# Shaping a minibinder against PhaC

The binder covers a largely helical, largely nonpolar surface of an archaeal poly(3-hydroxyalkanoate) polymerase subunit, PhaC, where aromatic and aliphatic side chains lie among a few polar and acidic ones. All structures and changes in binding described here are computed, not measured.

Target sequence: MTLETSVNESIIGDFLNFNRNIAEIPSRISVPHEVKMDTCEYDVVYEEDRIRMLHYKPLTSKQIKTPLVISYAIVNRYHIFDIDPKKSWIRNLLESGIDVYMIDWGTPTKLDKFLGFDEYVNDYLDNCIEDVCDRSSVDKVSLQGYCTGGTLATVYSALHPEKVKNLVATAPVIDGWKDTTVISNIAKNFDVDTMVDVVGNMPPEFIYYCFSILKPFEQGIEKYLKFFQNLDNEKYVNSFLKIEKWLAETPPIPGELFKQWIKGIYQENLLARDKMFVGNQHVSLKNITMPVFTQVAVGDHLVSPECSMPLHYAVGSDDKNLEIYPTGHVGMIASSYSQKNVLPTLTKWIKTRSD

Starting binder, 79 residues: MRFEDSEESLFTLLYIVQALVKQGASKDFIIAFLKSQAPRLDSETLEELIRELESRPASEMGRIVDAYVERVKERIKRR

The predicted pose of the binder on its target:
Amino acid sequence: MTLETSVNESIIGDFLNFNRNIAEIPSRISVPHEVKMDTCEYDVVYEEDRIRMLHYKPLTSKQIKTPLVISYAIVNRYHIFDIDPKKSWIRNLLESGIDVYMIDWGTPTKLDKFLGFDEYVNDYLDNCIEDVCDRSSVDKVSLQGYCTGGTLATVYSALHPEKVKNLVATAPVIDGWKDTTVISNIAKNFDVDTMVDVVGNMPPEFIYYCFSILKPFEQGIEKYLKFFQNLDNEKYVNSFLKIEKWLAETPPIPGELFKQWIKGIYQENLLARDKMFVGNQHVSLKNITMPVFTQVAVGDHLVSPECSMPLHYAVGSDDKNLEIYPTGHVGMIASSYSQKNVLPTLTKWIKTRSD
Amino acid sequence: MRFEDSEESLFTLLYIVQALVKQGASKDFIIAFLKSQAPRLDSETLEELIRELESRPASEMGRIVDAYVERVKERIKRR
Repeated sequence: MTLETSVNESIIGDFLNFNRNIAEIPSRISVPHEVKMDTCEYDVVYEEDRIRMLHYKPLTSKQIKTPLVISYAIVNRYHIFDIDPKKSWIRNLLESGIDVYMIDWGTPTKLDKFLGFDEYVNDYLDNCIEDVCDRSSVDKVSLQGYCTGGTLATVYSALHPEKVKNLVATAPVIDGWKDTTVISNIAKNFDVDTMVDVVGNMPPEFIYYCFSILKPFEQGIEKYLKFFQNLDNEKYVNSFLKIEKWLAETPPIPGELFKQWIKGIYQENLLARDKMFVGNQHVSLKNITMPVFTQVAVGDHLVSPECSMPLHYAVGSDDKNLEIYPTGHVGMIASSYSQKNVLPTLTKWIKTRSD
Repeated sequence: MRFEDSEESLFTLLYIVQALVKQGASKDFIIAFLKSQAPRLDSETLEELIRELESRPASEMGRIVDAYVERVKERIKRR
């Protein structure tokens, strides 16, 4: 595999040793710190099993008619979309006059072991979107998906194009064979059937361990060294601890969903090869005929640009845009760069296609 | 950060390590990764694995890791 020399093993070893002692960092912090996220108010307007749909309170006197529904990833928590008031994806959308809903996939339990793509797409996501359509008296919503939630949103839009006004695919997991990340390399030879037989659901530890390997690339070794040198700087401490909290709070993944993901997306590449079926329905990217906005980060080490970009070329839409940003996977959502360079283009794109 | 089931946590770690070894990760990288996780897991089996890897040639790493994966898997199954 071509990933063999993308990483300096000595530097990663040193950084992994540093992360071994991360529990001691709070005792060395000399300033007050805050680890609170979710700065925008919302109501929970729909619940099903572990799933909650959040409806954010408006920040403008008027909002566009077509709502935006955000399908968060099946890993980690939606809180990164509203990390603080200055870097909030949610707040920016609301201040732009967009009516925003967020799908919190919740915390799977042992009872959820057998849930797969069919349940997530055709039950949970579809029920959430129908509820939004009823509330807003519209036939269609704009749908954004992030990371693995981008895959869910893509599959949904291919199966239910009549319910999706616009698709925003943010770092979506699409072409697993083109992905060159550590996660895709782990997945290539992973006997997921045995793993799930032993543990049931994929435990949070799986995601935590994967992110522990990836931290040097997404955060940069210099950023961690700078944090350690700035333990008396409130901004550095707060930003660092928020990201560490977000990494630590990942939920389990339903065992069946995890199997379908590893085998279907990474090992067999079914979605990108036009061979994927969900609930006996063929998922064809050519059926994605609504406007599509695809966002990709050059420095994305969780979902490589090569994994995401094929969506742009495969969709059957006549109105499609591909945006490539010099940032990382998380930086595309929760950074000063995103506020200045990512969100203005997206909000204009959504608003010109929503009424 | 403390995980709920220490045996499942260890199994998950070893299963990821097994996959990394198959992809050609170096012995030094694998040992560093395992050591970075050892304080949280507080596992005698993990420390035993680290010591064994440190004392054996890189060519044996795959076989050693496979043996530990199987050992932990069987312990979980017997519960």

Binder helix 1 lies across target F190, M195, F206 and Y209. Helix 2 reaches target I12, Y208, Y209 and I213, helix 4 meets target V198, and the N-terminal loop rests beside target E205 and Y208. Each variant is made from the best design so far, called the parent.

## F3K

Following F3K, the complex shows greatly impaired predicted binding. In the binder's N-terminal loop, F3 lies against target E205 and Y208. Lysine finds no lasting partner despite the nearby acid, and binder M1 and T12 lose contact with target A248 and E205, respectively. The ring probably anchors the loop in a way that a flexible, charged chain cannot.

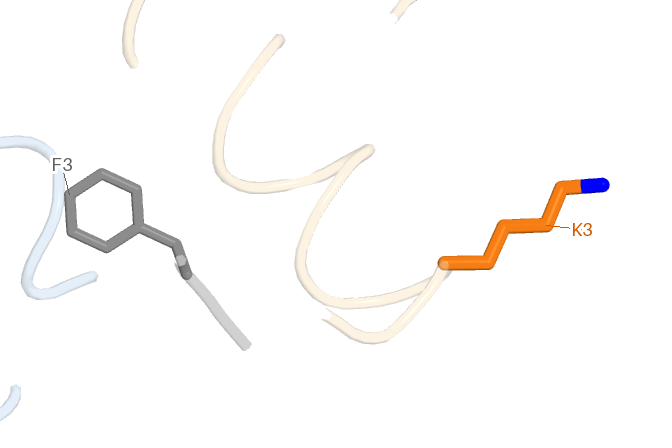
F3K, with the parent overlaid on the new pose, the old side chain gray and the new orange; target residues, blue in close-ups, are too distant to draw here. Dashes in these pictures mark polar contacts in a single prediction; the text follows the consensus of the predictions, so the two can differ.

## T12E

Judged against the parent, T12E confers sharply diminished binding in the prediction. On helix 1, T12 sits among target M195, P203, E205, F206 and Y209. The variant cannot be placed reliably, so its contacts are unknown. A longer, negative side chain plausibly suits neither this mostly nonpolar site nor the neighboring target glutamate.

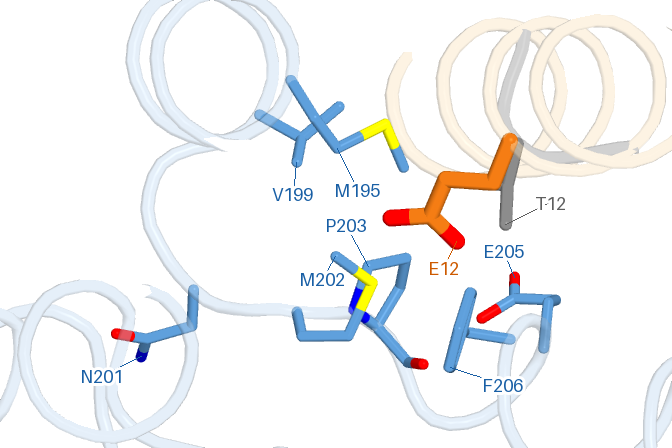
T12E, overlaid on the parent's pose, with target M195, P203, E205 and F206.

## I16L

Against the parent, I16L likely wins on predicted binding. Isoleucine on helix 1 touches target F206 and Y209, whereas leucine touches target I186 and Y209, and binder A19 gains contact with target F190. Moving the side-chain branch away from the backbone preserves size and hydrophobicity, but may improve the fit and favor the helix. This variant becomes the parent.

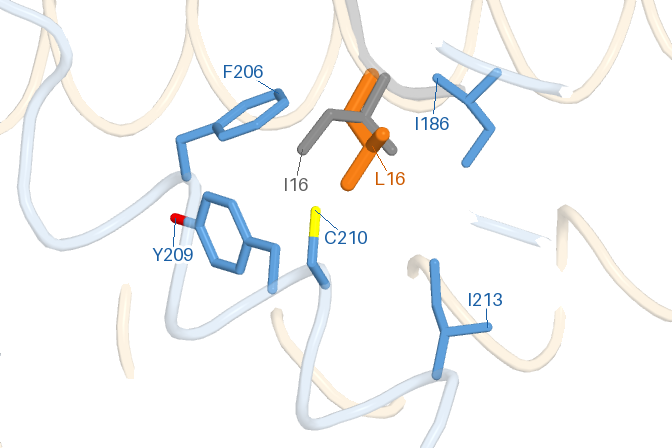
I16L with target I186, F206, Y209, C210 and I213.

## Q37V

Following Q37V, the modelled complex shows impaired binding. Both side chains meet target Y209 from helix 2, but binder S9 trades a hydrogen bond to target E205 for one to target Y209. That exchange may be unfavorable, and β-branched valine may suit the helix less well. The parent keeps Q37.

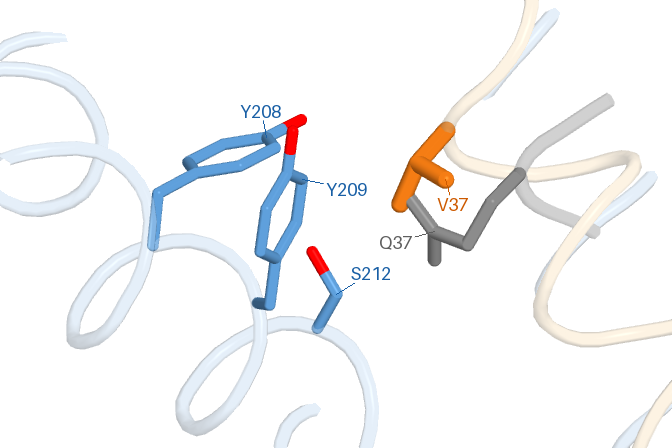
Q37V beside target Y208, Y209 and S212.

## A32S

Judged against the parent, A32S confers essentially no change in predicted binding. On helix 2, alanine only grazes target I12, and serine only grazes target L16. So marginal a contact seems indifferent to an added hydroxyl, and A32 stays.

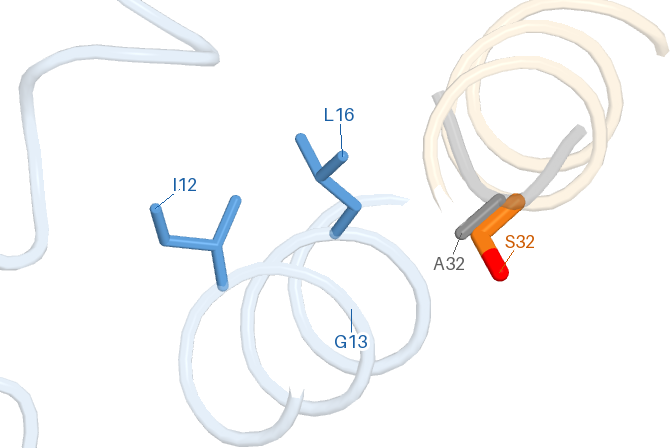
A32S near target I12, G13 and L16.

## Q23F, F29K, Q37E and R40Y

Against the parent, this combination is predicted to lose heavily on binding. On helix 1, F23 still touches target N185 but cannot make glutamine's hydrogen bond to its backbone. On helix 2, K29 gives up the ring's contact with target F15. Binder E37 adds hydrogen bonds to target Y208 and S212, while position 40 leaves target Y208 for R20 and the backbone of target L16.

The whole binder shifts, and its S9 loses a backbone hydrogen bond with target Y209. New polar contacts apparently do not repay these losses, although no single mutation can be blamed.

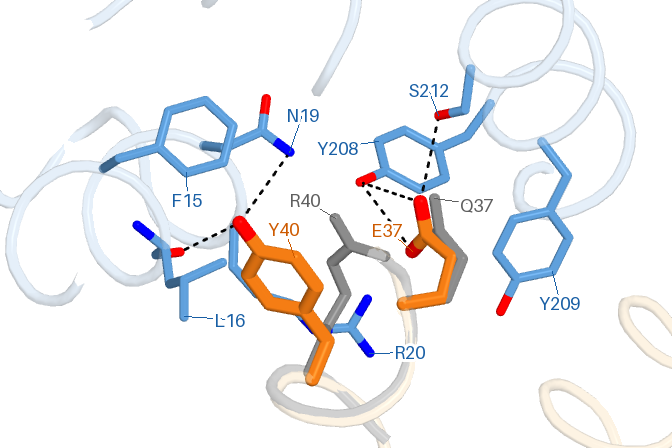
Q37E and R40Y, with the parent overlaid on the new pose, near target L16, R20, Y208, Y209 and S212.

## M1L

Following M1L, the complex shows weaker computed binding. The terminal methionine touches target Y208 and A248. Leucine instead lies against target P204, E205 and Y208 and forms a main-chain hydrogen bond with target R20, while binder E8 loses target V199. The contacts do not clearly explain the decline, but they show that new partners need not mean a better fit.

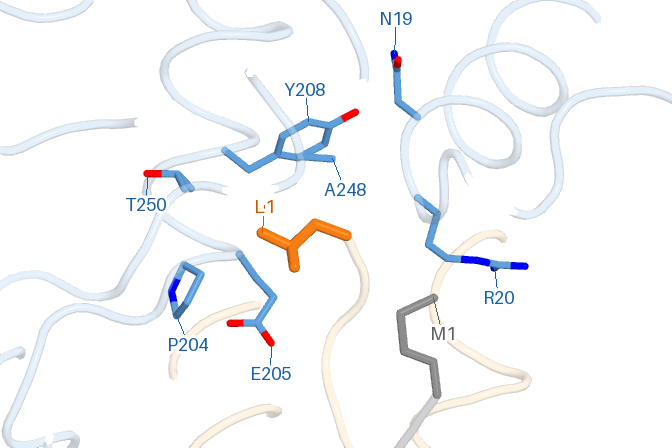
M1L, with the parent overlaid on the new pose, near target R20, P204, E205, Y208 and A248.

## K73N

Judged against the parent, K73N confers diminished predicted binding. From helix 4, lysine rests against target V198, which the shorter asparagine scarcely reaches. Lysine's long hydrocarbon stem probably serves as a nonpolar contact, and a new hydrogen bond from binder Q37 to target S212 appears not to compensate.

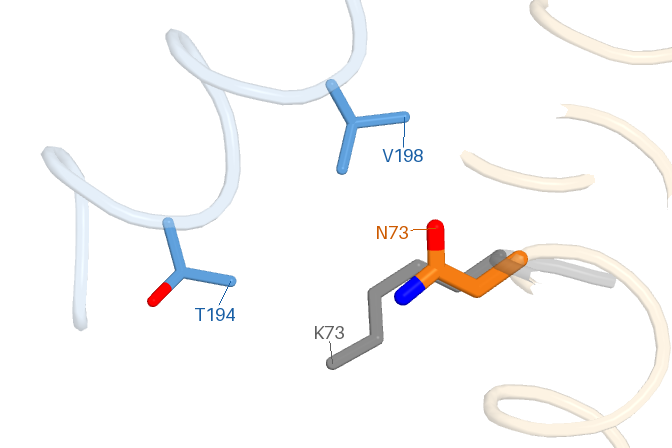
K73N beside target T194 and V198.

## K77D

Against the parent, K77D likely loses on modelled binding. K77 on helix 4 forms a salt bridge with target D197, whereas aspartate makes no persistent contact and may be repelled. Elsewhere, binder F11 loses target M195 and binder A25 gains target L3. The parent still carries only I16L.

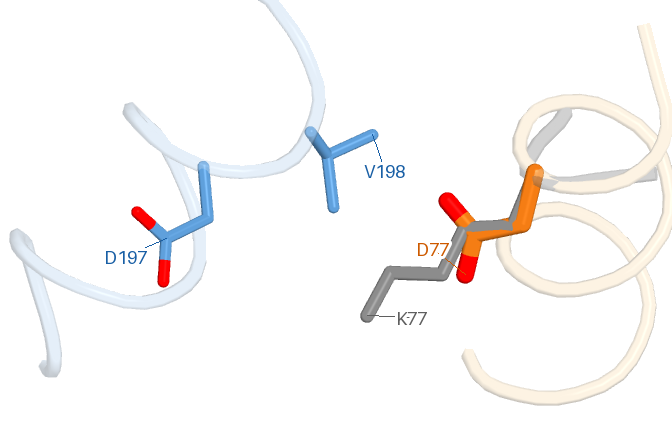
K77D near target D197 and V198.

## F3E, S9W, L13I and S26N

Following these mutations, the complex shows severely impaired predicted binding. In the parent, F3 meets target E205 and Y208, S9 hydrogen-bonds with target E205 and Y209, and L13 leans on target Y209; loop residue S26 has no regular partner. The variant has no dependable docked structure. Replacing the loop's ring with an acid and a small helix 1 serine with tryptophan could each be costly, but their effects are not separated.

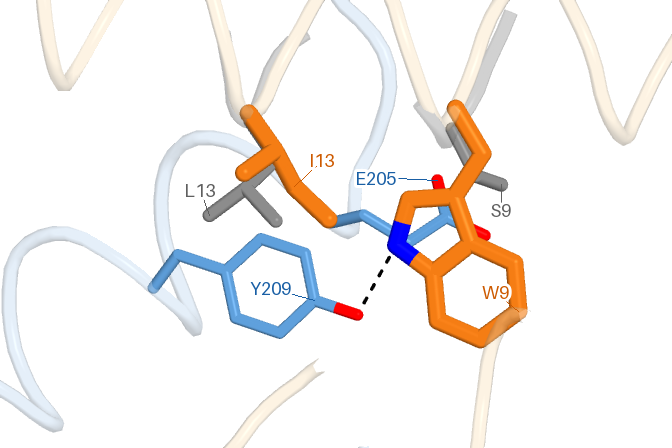
S9W and L13I with target E205 and Y209.

## D28E

Judged against the parent, D28E confers no appreciable change in computed binding. Neither acid engages the target consistently from this helix 2 position, and the charge is conserved, so the extra methylene presumably matters little. D28 is retained.

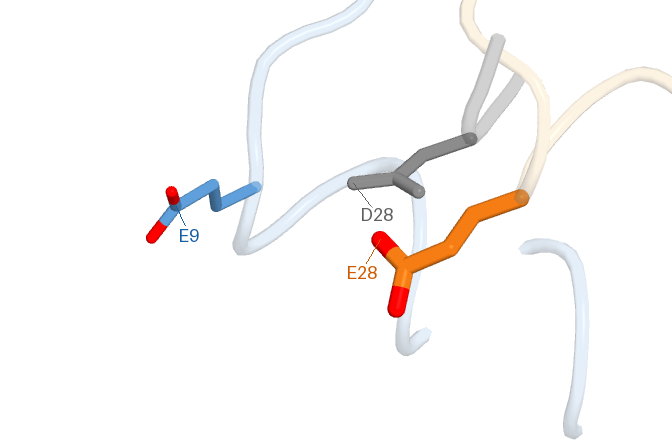
D28E near target E9.

## L16M, A19W, F29I and I76V

Against the parent, this set is expected to lose on binding by a wide margin. Binder M16 keeps target Y209 but exchanges I186 for F190 and F206. Binder W19 spreads beyond alanine's partner, target F190, to L3, N185 and I186. Position 29 moves from target F15 to V7, while position 76 stays on target V198.

Despite some added contacts elsewhere, binder S9 and Q23 lose their backbone hydrogen bonds with the target, and binder L20 loses target I186. The bulky tryptophan may unseat helix 1, though it is not tested alone.

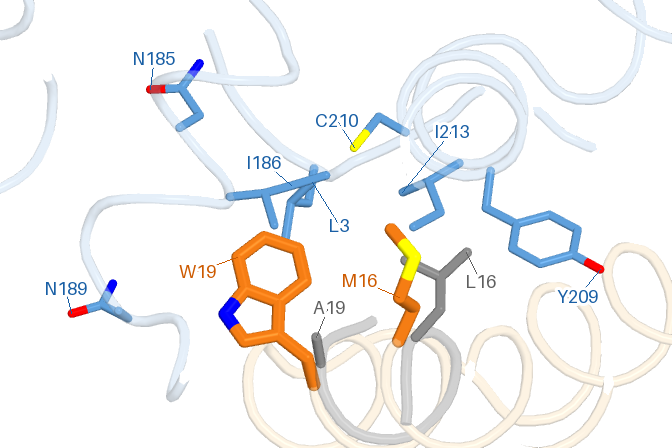
L16M and A19W with target L3, N185, I186 and Y209.

## F3W, F11L, F33M and K73W

Following these mutations, the complex is predicted to bind far more poorly. In the parent, F3 contacts target E205 and Y208, F11 covers target M195, V198 and V199, F33 meets target I213, and K73 meets target V198. The variant's placement is too uncertain to assign contacts. Reshaping several nonpolar contacts together may spoil the fit even when every replacement is hydrophobic.

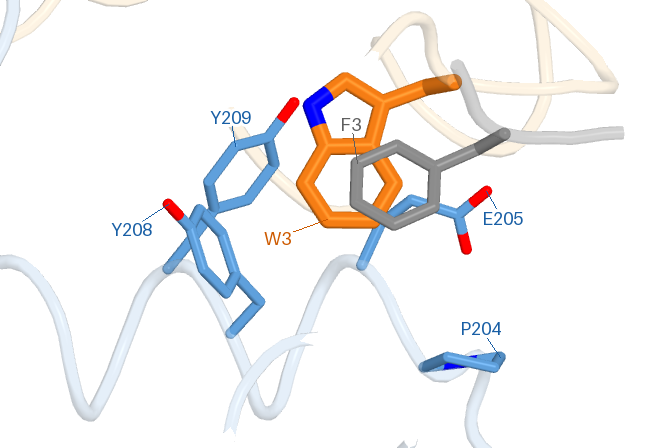
F3W with target P204, E205, Y208 and Y209.

## E8L

Judged against the parent, E8L leaves predicted binding about the same. Both side chains touch target V199 from helix 1. Glutamate's methylenes may already supply what this contact needs, and the mutation is not carried forward.

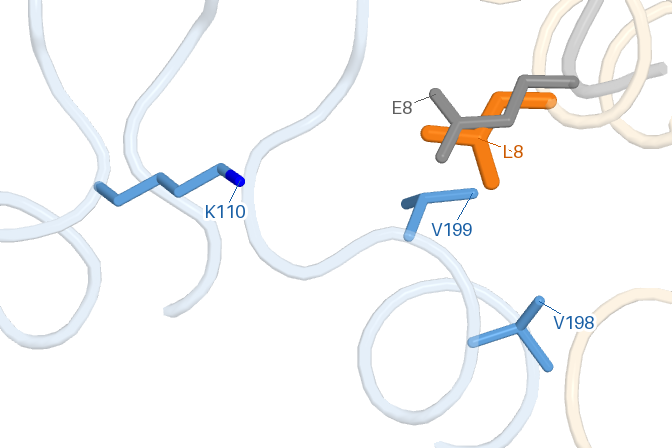
E8L near target K110, V198 and V199.

## M1H, T12A, Y15F and G62A

Against the parent, this combination likely wins on computed binding. Binder A12 keeps threonine's contacts with target M195, P203 and F206 but drops E205 and Y209. Binder F15 loses tyrosine's hydrogen bond to the backbone of target D191, yet its ring remains against target F190, D191, T194 and M195. Binder H1 only brushes target E205, leaving methionine's partners Y208 and A248. Position 62 on helix 4 has no stable target contact before or after.

Elsewhere, binder L16 gains target F206, binder Q37 hydrogen-bonds to target S212, and binder L20 loses target I213. Removing hydroxyls may suit the nonpolar surface, and alanine in place of glycine may steady helix 4, but credit belongs to the set. All four mutations enter the parent.

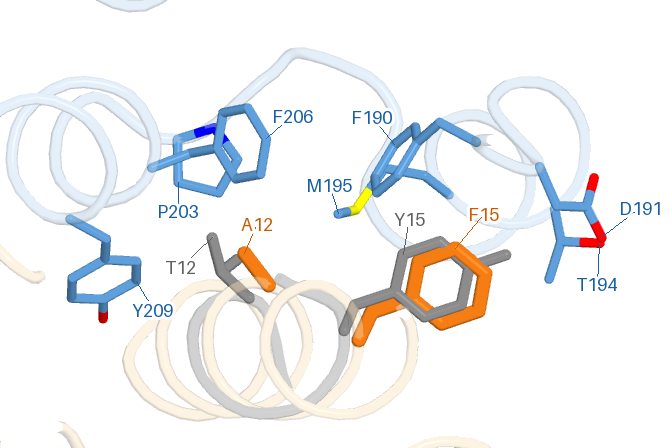
T12A and Y15F with target F190, D191, M195, P203 and F206.

## R2Y, F11A, F15P and Q23L

Following these mutations, the modelled complex shows greatly impaired binding. Unlike arginine, binder Y2 engages the target, hydrogen-bonding to N201 and touching P203, P204 and P252. Binder L23 exchanges a hydrogen bond to the target N185 backbone for a main-chain one with target L3. However, binder A11 loses target M195 and V199, binder P15 loses target D191 and T194, and binder S9 loses target E205. Removing both rings and putting proline within helix 1 probably outweighs the additions, although the individual costs are unknown.

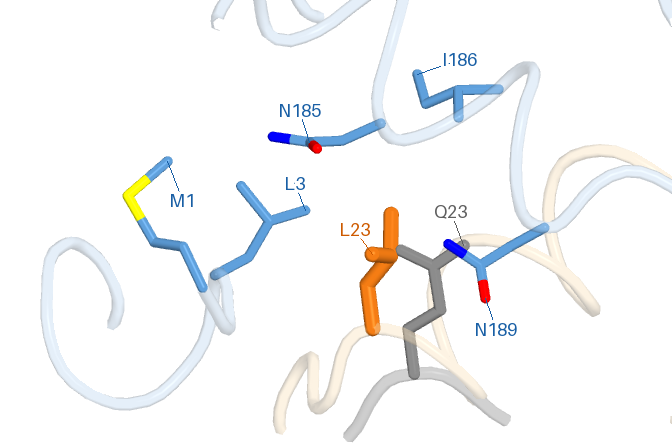
Q23L with target L3, N185, I186 and N189.

## The final design

The best design carries M1H, T12A, Y15F, I16L and G62A. It is predicted to bind far better than the starting binder, and its interface is modelled with confidence.

Final sequence: HRFEDSEESLFALLFLVQALVKQGASKDFIIAFLKSQAPRLDSETLEELIRELESRPASEMARIVDAYVERVKERIKRR

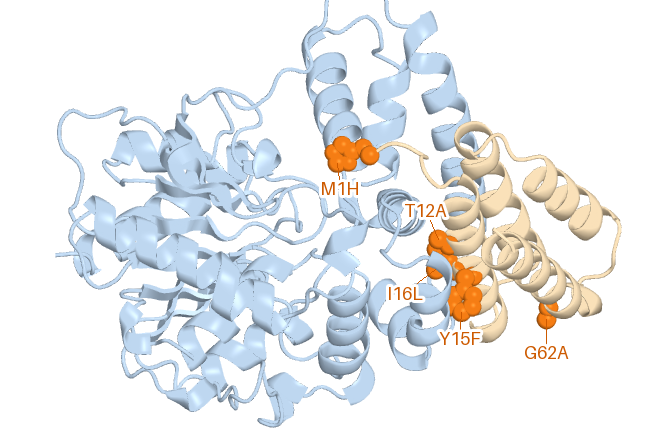
The final complex, with the target pale blue, the binder pale orange and the side chains that differ from the start as orange spheres.

## What this target wants from a binder

The predictions favor a closely fitted, mostly nonpolar face on binder helix 1. Phenylalanines at 11 and 15 cover the target surface around M195, a small uncharged residue at 12 fits beside target P203 and F206, and leucine at 16 spans target I186, F206 and Y209. Only that leucine's benefit is shown in isolation. Binder S9 and Q23 flank this face with hydrogen bonds, while F33 and Q37 on helix 2 help enclose target Y209.

Around this core, single mutations indicate a predicted preference for phenylalanine over lysine at binder position 3, glutamine over valine at 37, and lysines at 73 and 77, although the K77 salt bridge is not evident in the final model. Positions 8, 28 and 32 tolerate the substitutions tried.

The predictions disfavor acids at binder positions 12 and 77 and leucine at 1. Less certainly, because the mutations come in groups, they also argue against tryptophan at 9 or 19, proline within helix 1, and replacing several interface phenylalanines at once.